Client: How does a binder grip a surface where greasy side chains sit among charges and exposed backbone? That is the problem at this site on the putative RNase YutE.

The target sequence: MYFVDRSKIEKTLGFFEHQLALFDSQTDWQSEIGELALQRIGHLLIECILDTGNDMIDGFIMRDPGSYDDIMDILVDEKVVTEKEGDELKKLIAYRKTLVQQYLLADSGELYRLIKAHQTALQDFPKRIRSYLETELGPVSAFK

The starting two-helix minibinder: GQEERKEIIKELQGEQEELHKVYKKVMALLAENVGTEEGEKYIKILEKFQEIYGEIKAMISLLR

Consultant: It has to cover the nonpolar parts while giving polar groups partners in place of water. All the structures and binding outcomes we discuss come from computation, not measurement.

Client: Take the binder replacement Leu19Val. In helix 1, Leu19 rests against the target's Ile61.

Consultant: That is a predicted loss, with no reliable bound arrangement. Valine is shorter and less suited to helices, and either could matter.

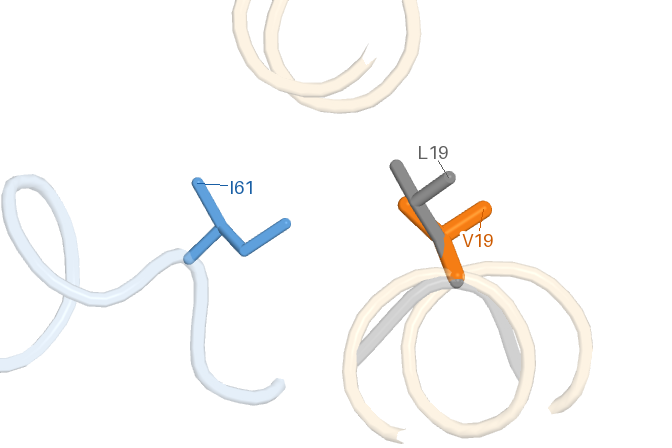
Leu19Val is shown by target Ile61, with the old side chain gray, the new orange and the target blue. Only one of the repeated predictions is pictured each time, with dashes for its possible hydrogen bonds; the discussion ignores those that don't recur across predictions.

Client: What about Tyr23Glu with Leu30Met, both in helix 1? Tyr23 touches target Ile61, and Leu30 meets target Val140 and Phe143.

Consultant: The pair is predicted to impair binding, and the binder's placement is uncertain. A charge beside Ile61 may be costly, but either replacement could be responsible.

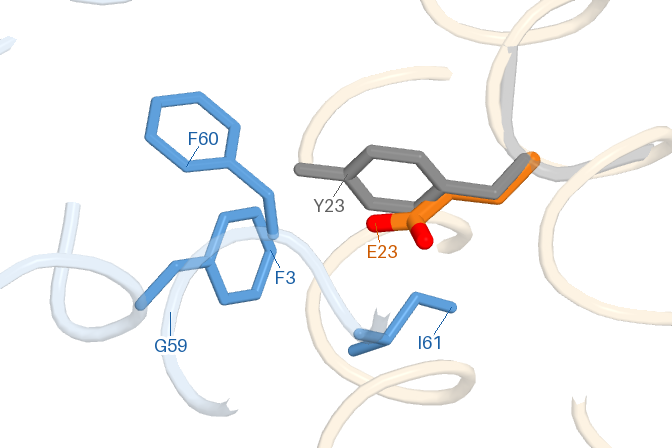
Tyr23Glu is overlaid on the earlier pose near target Gly59, Phe60 and Ile61.

Client: In helix 2, Leu46 contacts target Phe3. How does Leu46Phe fare?

Consultant: It is expected to be a weaker binder. No dependable pose emerges, so crowding by the ring is only a guess.

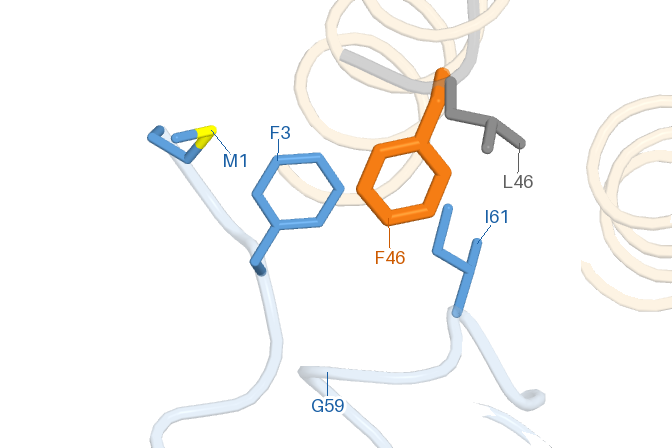
Leu46Phe appears near target Phe3 and Ile61.

Client: And Glu40Ser, where the helix 2 glutamate lies against target Phe143?

Consultant: It is predicted to be tolerated, without benefit, though its docking is uncertain. That contact may contribute little.

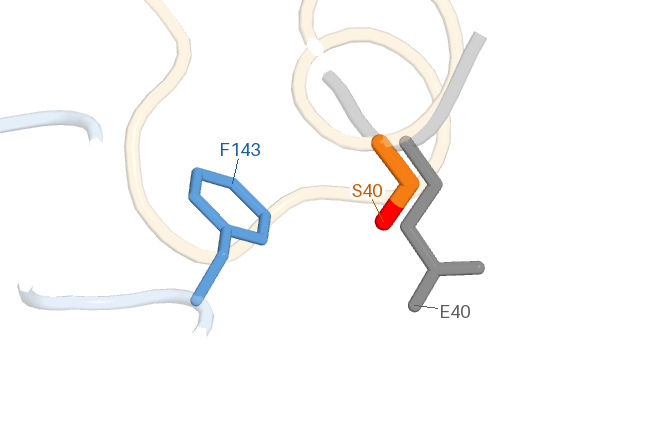
Glu40Ser is shown with target Phe143.

Client: Tyr53, in helix 2, touches target Asp58, Ile61 and Met62, hydrogen bonding to Met62's backbone. What about Tyr53Pro?

Consultant: A predicted loss, with no trustworthy complex. Proline lacks a backbone amide hydrogen and probably disturbs the helix.

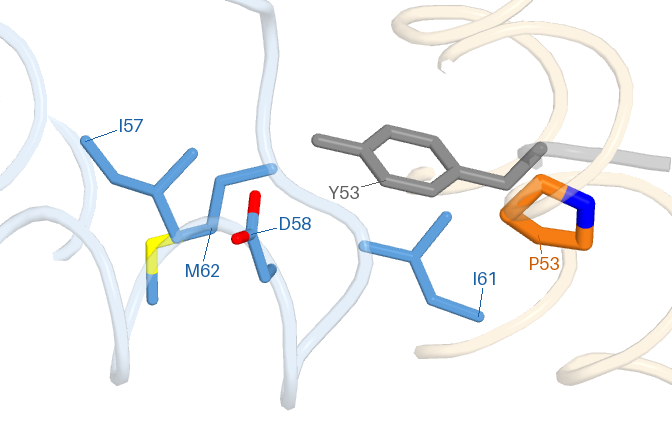
Tyr53Pro sits near target Asp58, Ile61 and Met62.

Client: Thr36, in the binder's loop, only grazes target Phe143. What does Thr36Leu do?

Consultant: Predicted binding is essentially unchanged, so the starting design remains the current lead. Leucine also just grazes Phe143, probably too peripheral to matter.

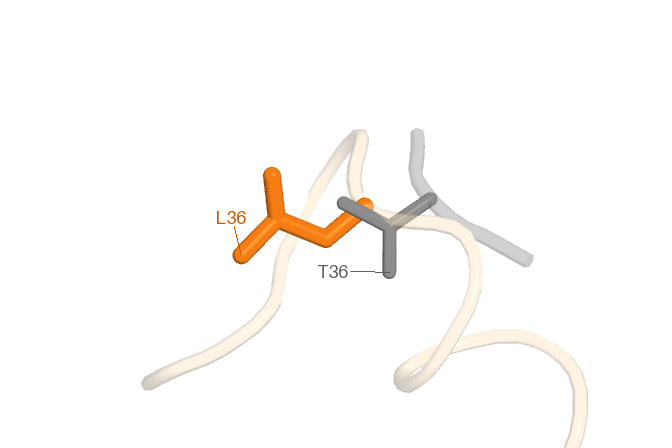
Thr36Leu is shown with no target residue close enough to draw.

Client: Suppose Leu30Tyr comes alone, replacing the leucine against target Val140 and Phe143.

Consultant: That is a large predicted gain, and it becomes the current lead. Tyrosine keeps both partners. Elsewhere, binder Tyr23 gains a hydrogen bond to target Gly59's backbone, and binder Lys24 a salt bridge to target Glu136. The larger ring may settle helix 1 into a better position.

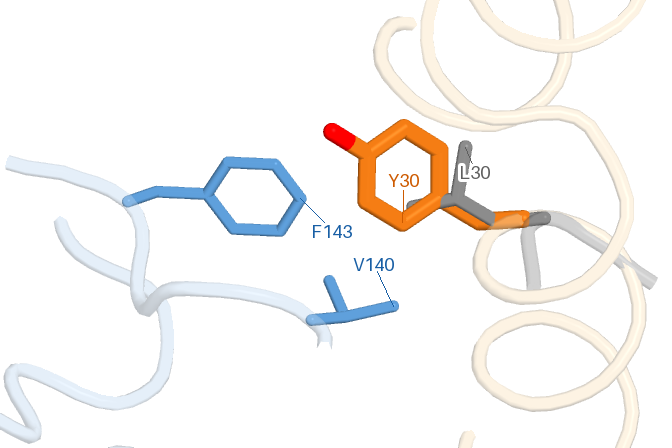
Leu30Tyr is shown by target Val140 and Phe143, with the old binder overlaid on the new pose.

Client: The binder's terminal Arg64 forms a salt bridge with target Asp64 and a hydrogen bond to target Pro65's backbone. What follows from Arg64Glu?

Consultant: It is predicted to be severely damaging, leaving no convincing pose. The two carboxylates would likely repel.

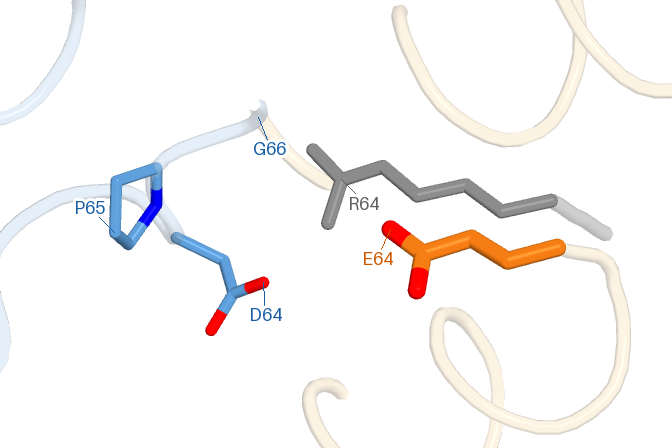
Arg64Glu appears beside target Asp64 and Pro65.

Client: What about Tyr53Asn? Tyr53 now touches target Ile61 and Met62, still bonding to Met62's backbone.

Consultant: This is predicted to improve binding and joins Leu30Tyr in the current lead. Asparagine keeps only the Ile61 contact, while binder Arg64 gains a hydrogen bond to target Asp64's backbone. A smaller residue, without proline's disruption, may let that end seat better.

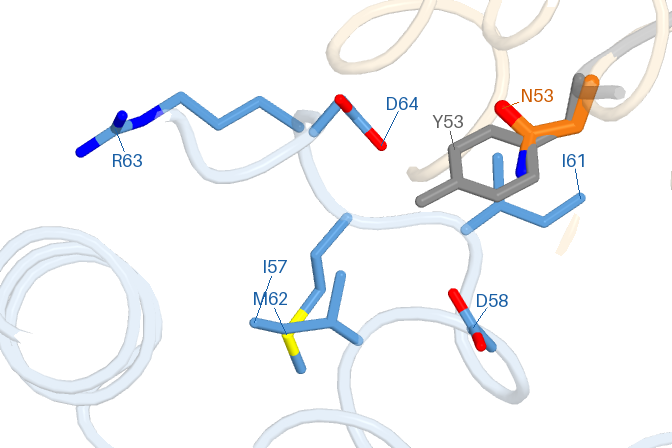
Tyr53Asn is shown near target Ile61, Met62 and Asp64.

Client: This round combines Gln13Glu and Ile60Tyr. Gln13, in helix 1, touches target Arg63 and bonds to target Asp64's backbone. Ile60, in helix 2, hardly reaches that aspartate.

Consultant: Together they give a large predicted loss, and the binding geometry is unresolved. Glutamate's side chain cannot donate glutamine's hydrogen bond, although the bulky tyrosine could also be at fault.

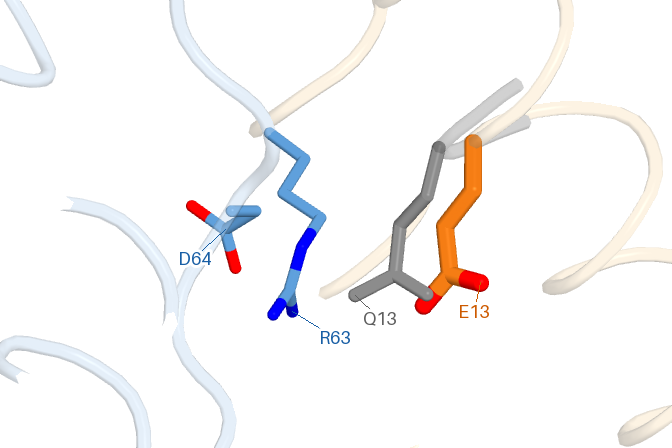
Gln13Glu is shown with target Arg63 and Asp64.

Client: And Lys24Met with Phe49Ala? Lys24 pairs with target Glu136, while Phe49, in helix 2, only brushes target Ile61.

Consultant: The combination is predicted to be advantageous, and both enter the current lead. Met24 lies against target Phe60, Ala49 remains marginal, and binder Leu19 regains contact with Ile61. Nonpolar packing may outweigh the lost salt bridge, but neither replacement can be credited separately.

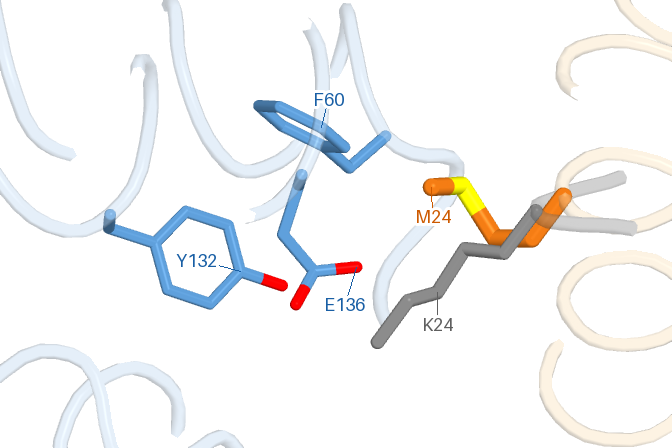
Lys24Met appears near target Phe60 and Glu136.

Client: What about Met24Trp with Lys57Ser? Met24 contacts target Phe60. Lys57, in helix 2, pairs with target Asp58 and touches target Asp64.

Consultant: This is expected to be a much weaker binder, with no clear placement. Tryptophan may be too large, or losing the positive charge near two aspartates may be costly.

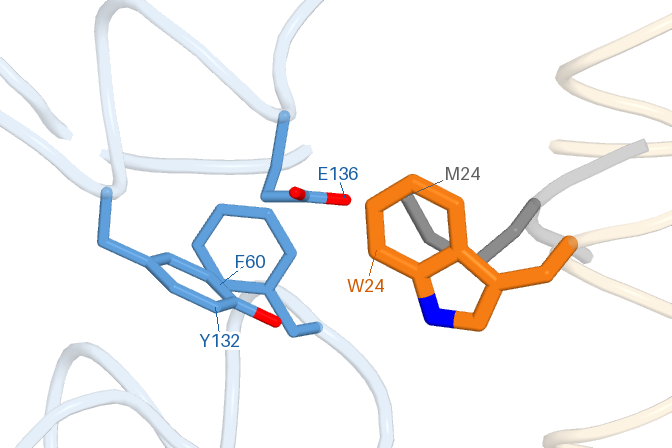
Met24Trp is shown among target Phe60, Tyr132 and Glu136.

Client: Binder Arg64 now holds target Asp64 by a salt bridge and bonds to the backbones of Asp64 and Pro65. How does Arg64Phe do?

Consultant: It is predicted to impair binding greatly. Phenylalanine finds no lasting contact, presumably because its ring offers neither charge nor hydrogen bond donors.

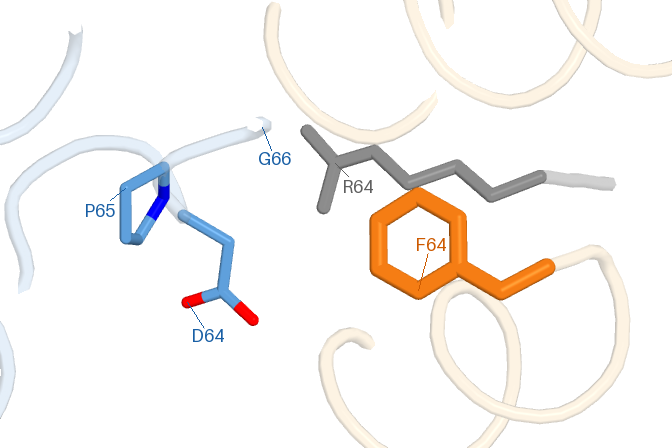
Arg64Phe is shown near target Asp64 and Pro65.

Client: And Arg64Asn, putting a polar amide in place of that same arginine?

Consultant: Another large predicted loss. Asparagine makes no persistent contact either. It can donate hydrogen bonds, but is neutral and probably too short.

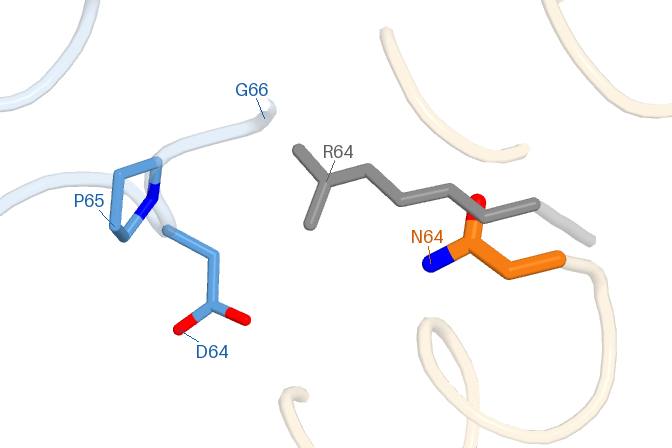
Arg64Asn appears with target Asp64, Pro65 and Gly66.

Client: Gln50, in helix 2, bonds to target Asp58's backbone and touches target Ile61. What does Gln50Glu do?

Consultant: It is predicted to be highly damaging. Glutamate instead touches target Met1 and Tyr2, bonding to the backbones of Tyr2 and Phe3. Losing the amide donor probably costs the original anchor, and the new bonds apparently do not compensate.

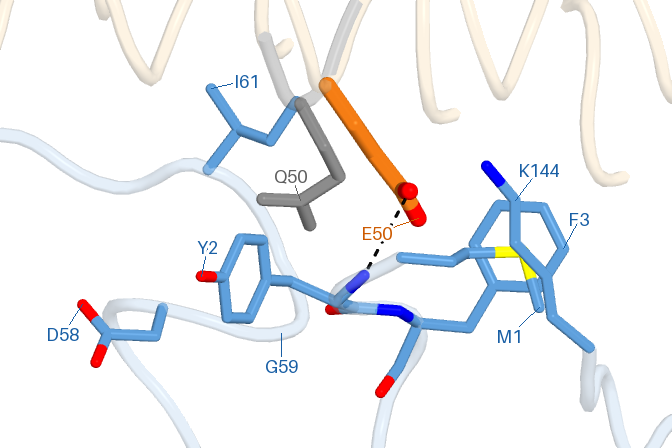
Gln50Glu is shown among target Met1, Tyr2, Phe3, Asp58 and Ile61.

Client: Consider Leu19Phe with Ala31Gly, in helix 1. Leu19 contacts target Ile61, and Ala31 skims target Val140.

Consultant: The predicted loss is large. Both positions keep much the same contacts, while binder Arg64 loses its bond to target Asp64's backbone. The ring may shift the binder, or glycine may loosen the helix; the contacts do not settle which.

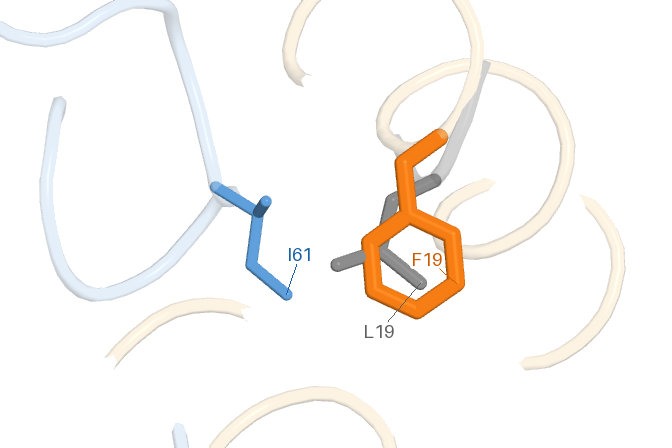
Leu19Phe is shown against target Ile61.

Client: What about Ala31Tyr with Gln50Leu? That changes the alanine near target Val140 and the glutamine engaging target Asp58 and Ile61.

Consultant: A far weaker binder is expected. Tyr31 touches target Leu137 and Val140 and bonds to Leu137's backbone, while Leu50 meets target Met1, Phe3 and Ile61. However, the Asp58 bond disappears, and binder His20 stops packing against target Phe60. Those losses may outweigh the additions, though either replacement could be responsible.

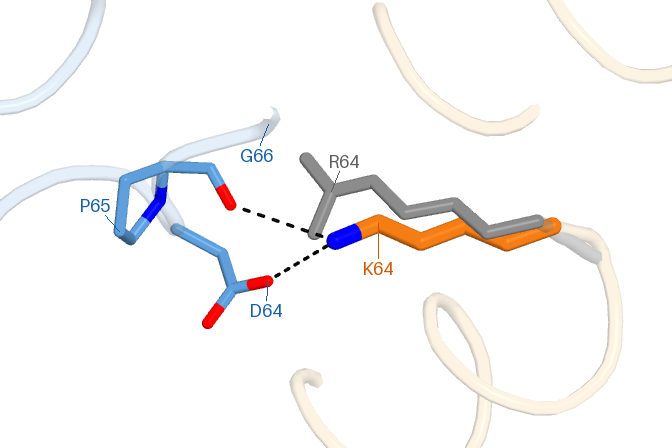
Arg64Lys is shown beside target Asp64 and Pro65.

Client: That discussion should follow Arg64Lys, which precedes the Ala31Tyr and Gln50Leu round. How does lysine fare in place of the arginine holding target Asp64 and Pro65?

Consultant: It is a predicted loss, though milder than the other replacements there. Lysine keeps the salt bridge and the Pro65 bond but lacks the bond to Asp64's backbone. Charge seems to do part of the job, and arginine's extra donors the rest. The current lead is unchanged by this round and by the Gln50Leu round after it.

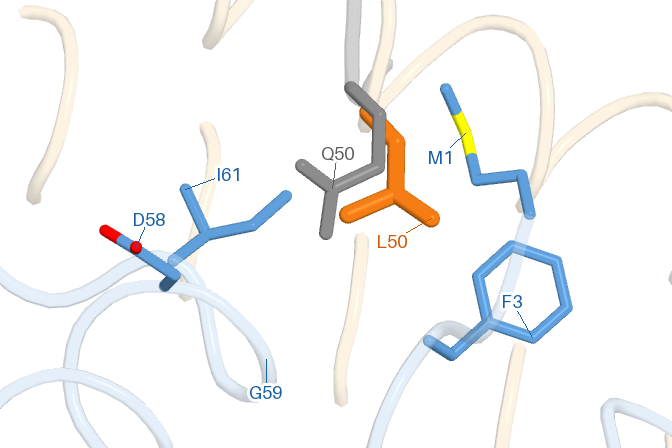
Gln50Leu appears near target Met1, Phe3, Asp58 and Ile61.

Client: Binder Tyr23 bonds to target Gly59's backbone and rests against target Phe60 and Ile61. What about Tyr23Ser?

Consultant: It is predicted to impair binding sharply. Serine retains only Ile61, and binder Gln50 loses its hold on target Asp58 and Ile61. Tyrosine's ring probably both covers the patch and carries the hydroxyl within reach of the backbone.

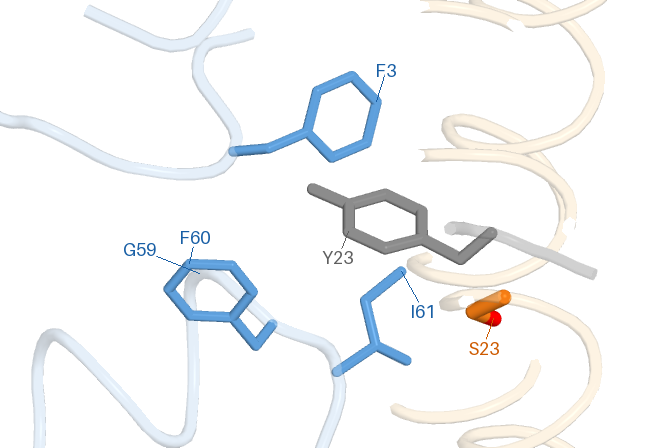
Tyr23Ser is shown with target Gly59, Phe60 and Ile61.

Client: Which design comes out best overall?

Consultant: The one carrying Lys24Met, Leu30Tyr, Phe49Ala and Tyr53Asn, a large predicted gain over the start.

Its sequence: GQEERKEIIKELQGEQEELHKVYMKVMALYAENVGTEEGEKYIKILEKAQEINGEIKAMISLLR

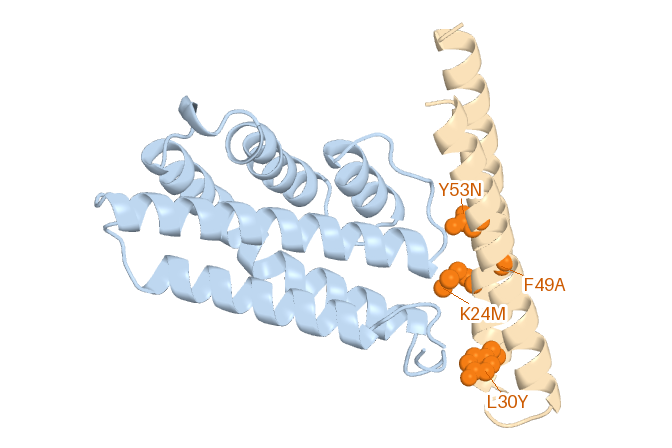
The final complex shows the target in pale blue and the binder in pale orange, with changed side chains as orange spheres.

Client: So what does this target want from a binder?

Consultant: The predictions favor well-fitted packing around target Phe60 and Ile61, from binder Leu19, Tyr23 and Met24, with Leu46 against target Phe3. They prefer a compact asparagine at binder position 53 and tyrosine at 30, which finally rests against target Ala142.

They also favor hydrogen bonds to the target's backbone from binder Gln13, Gln16, His20, Tyr23 and Gln50, and positive partners for its aspartates: Lys57 for Asp58 and especially Arg64 for Asp64. Not all of these are probed individually. The predictions argue against replacing Arg64, shrinking Tyr23, turning interface amides into acids, putting proline in a helix, or assuming that more bulk brings a better fit.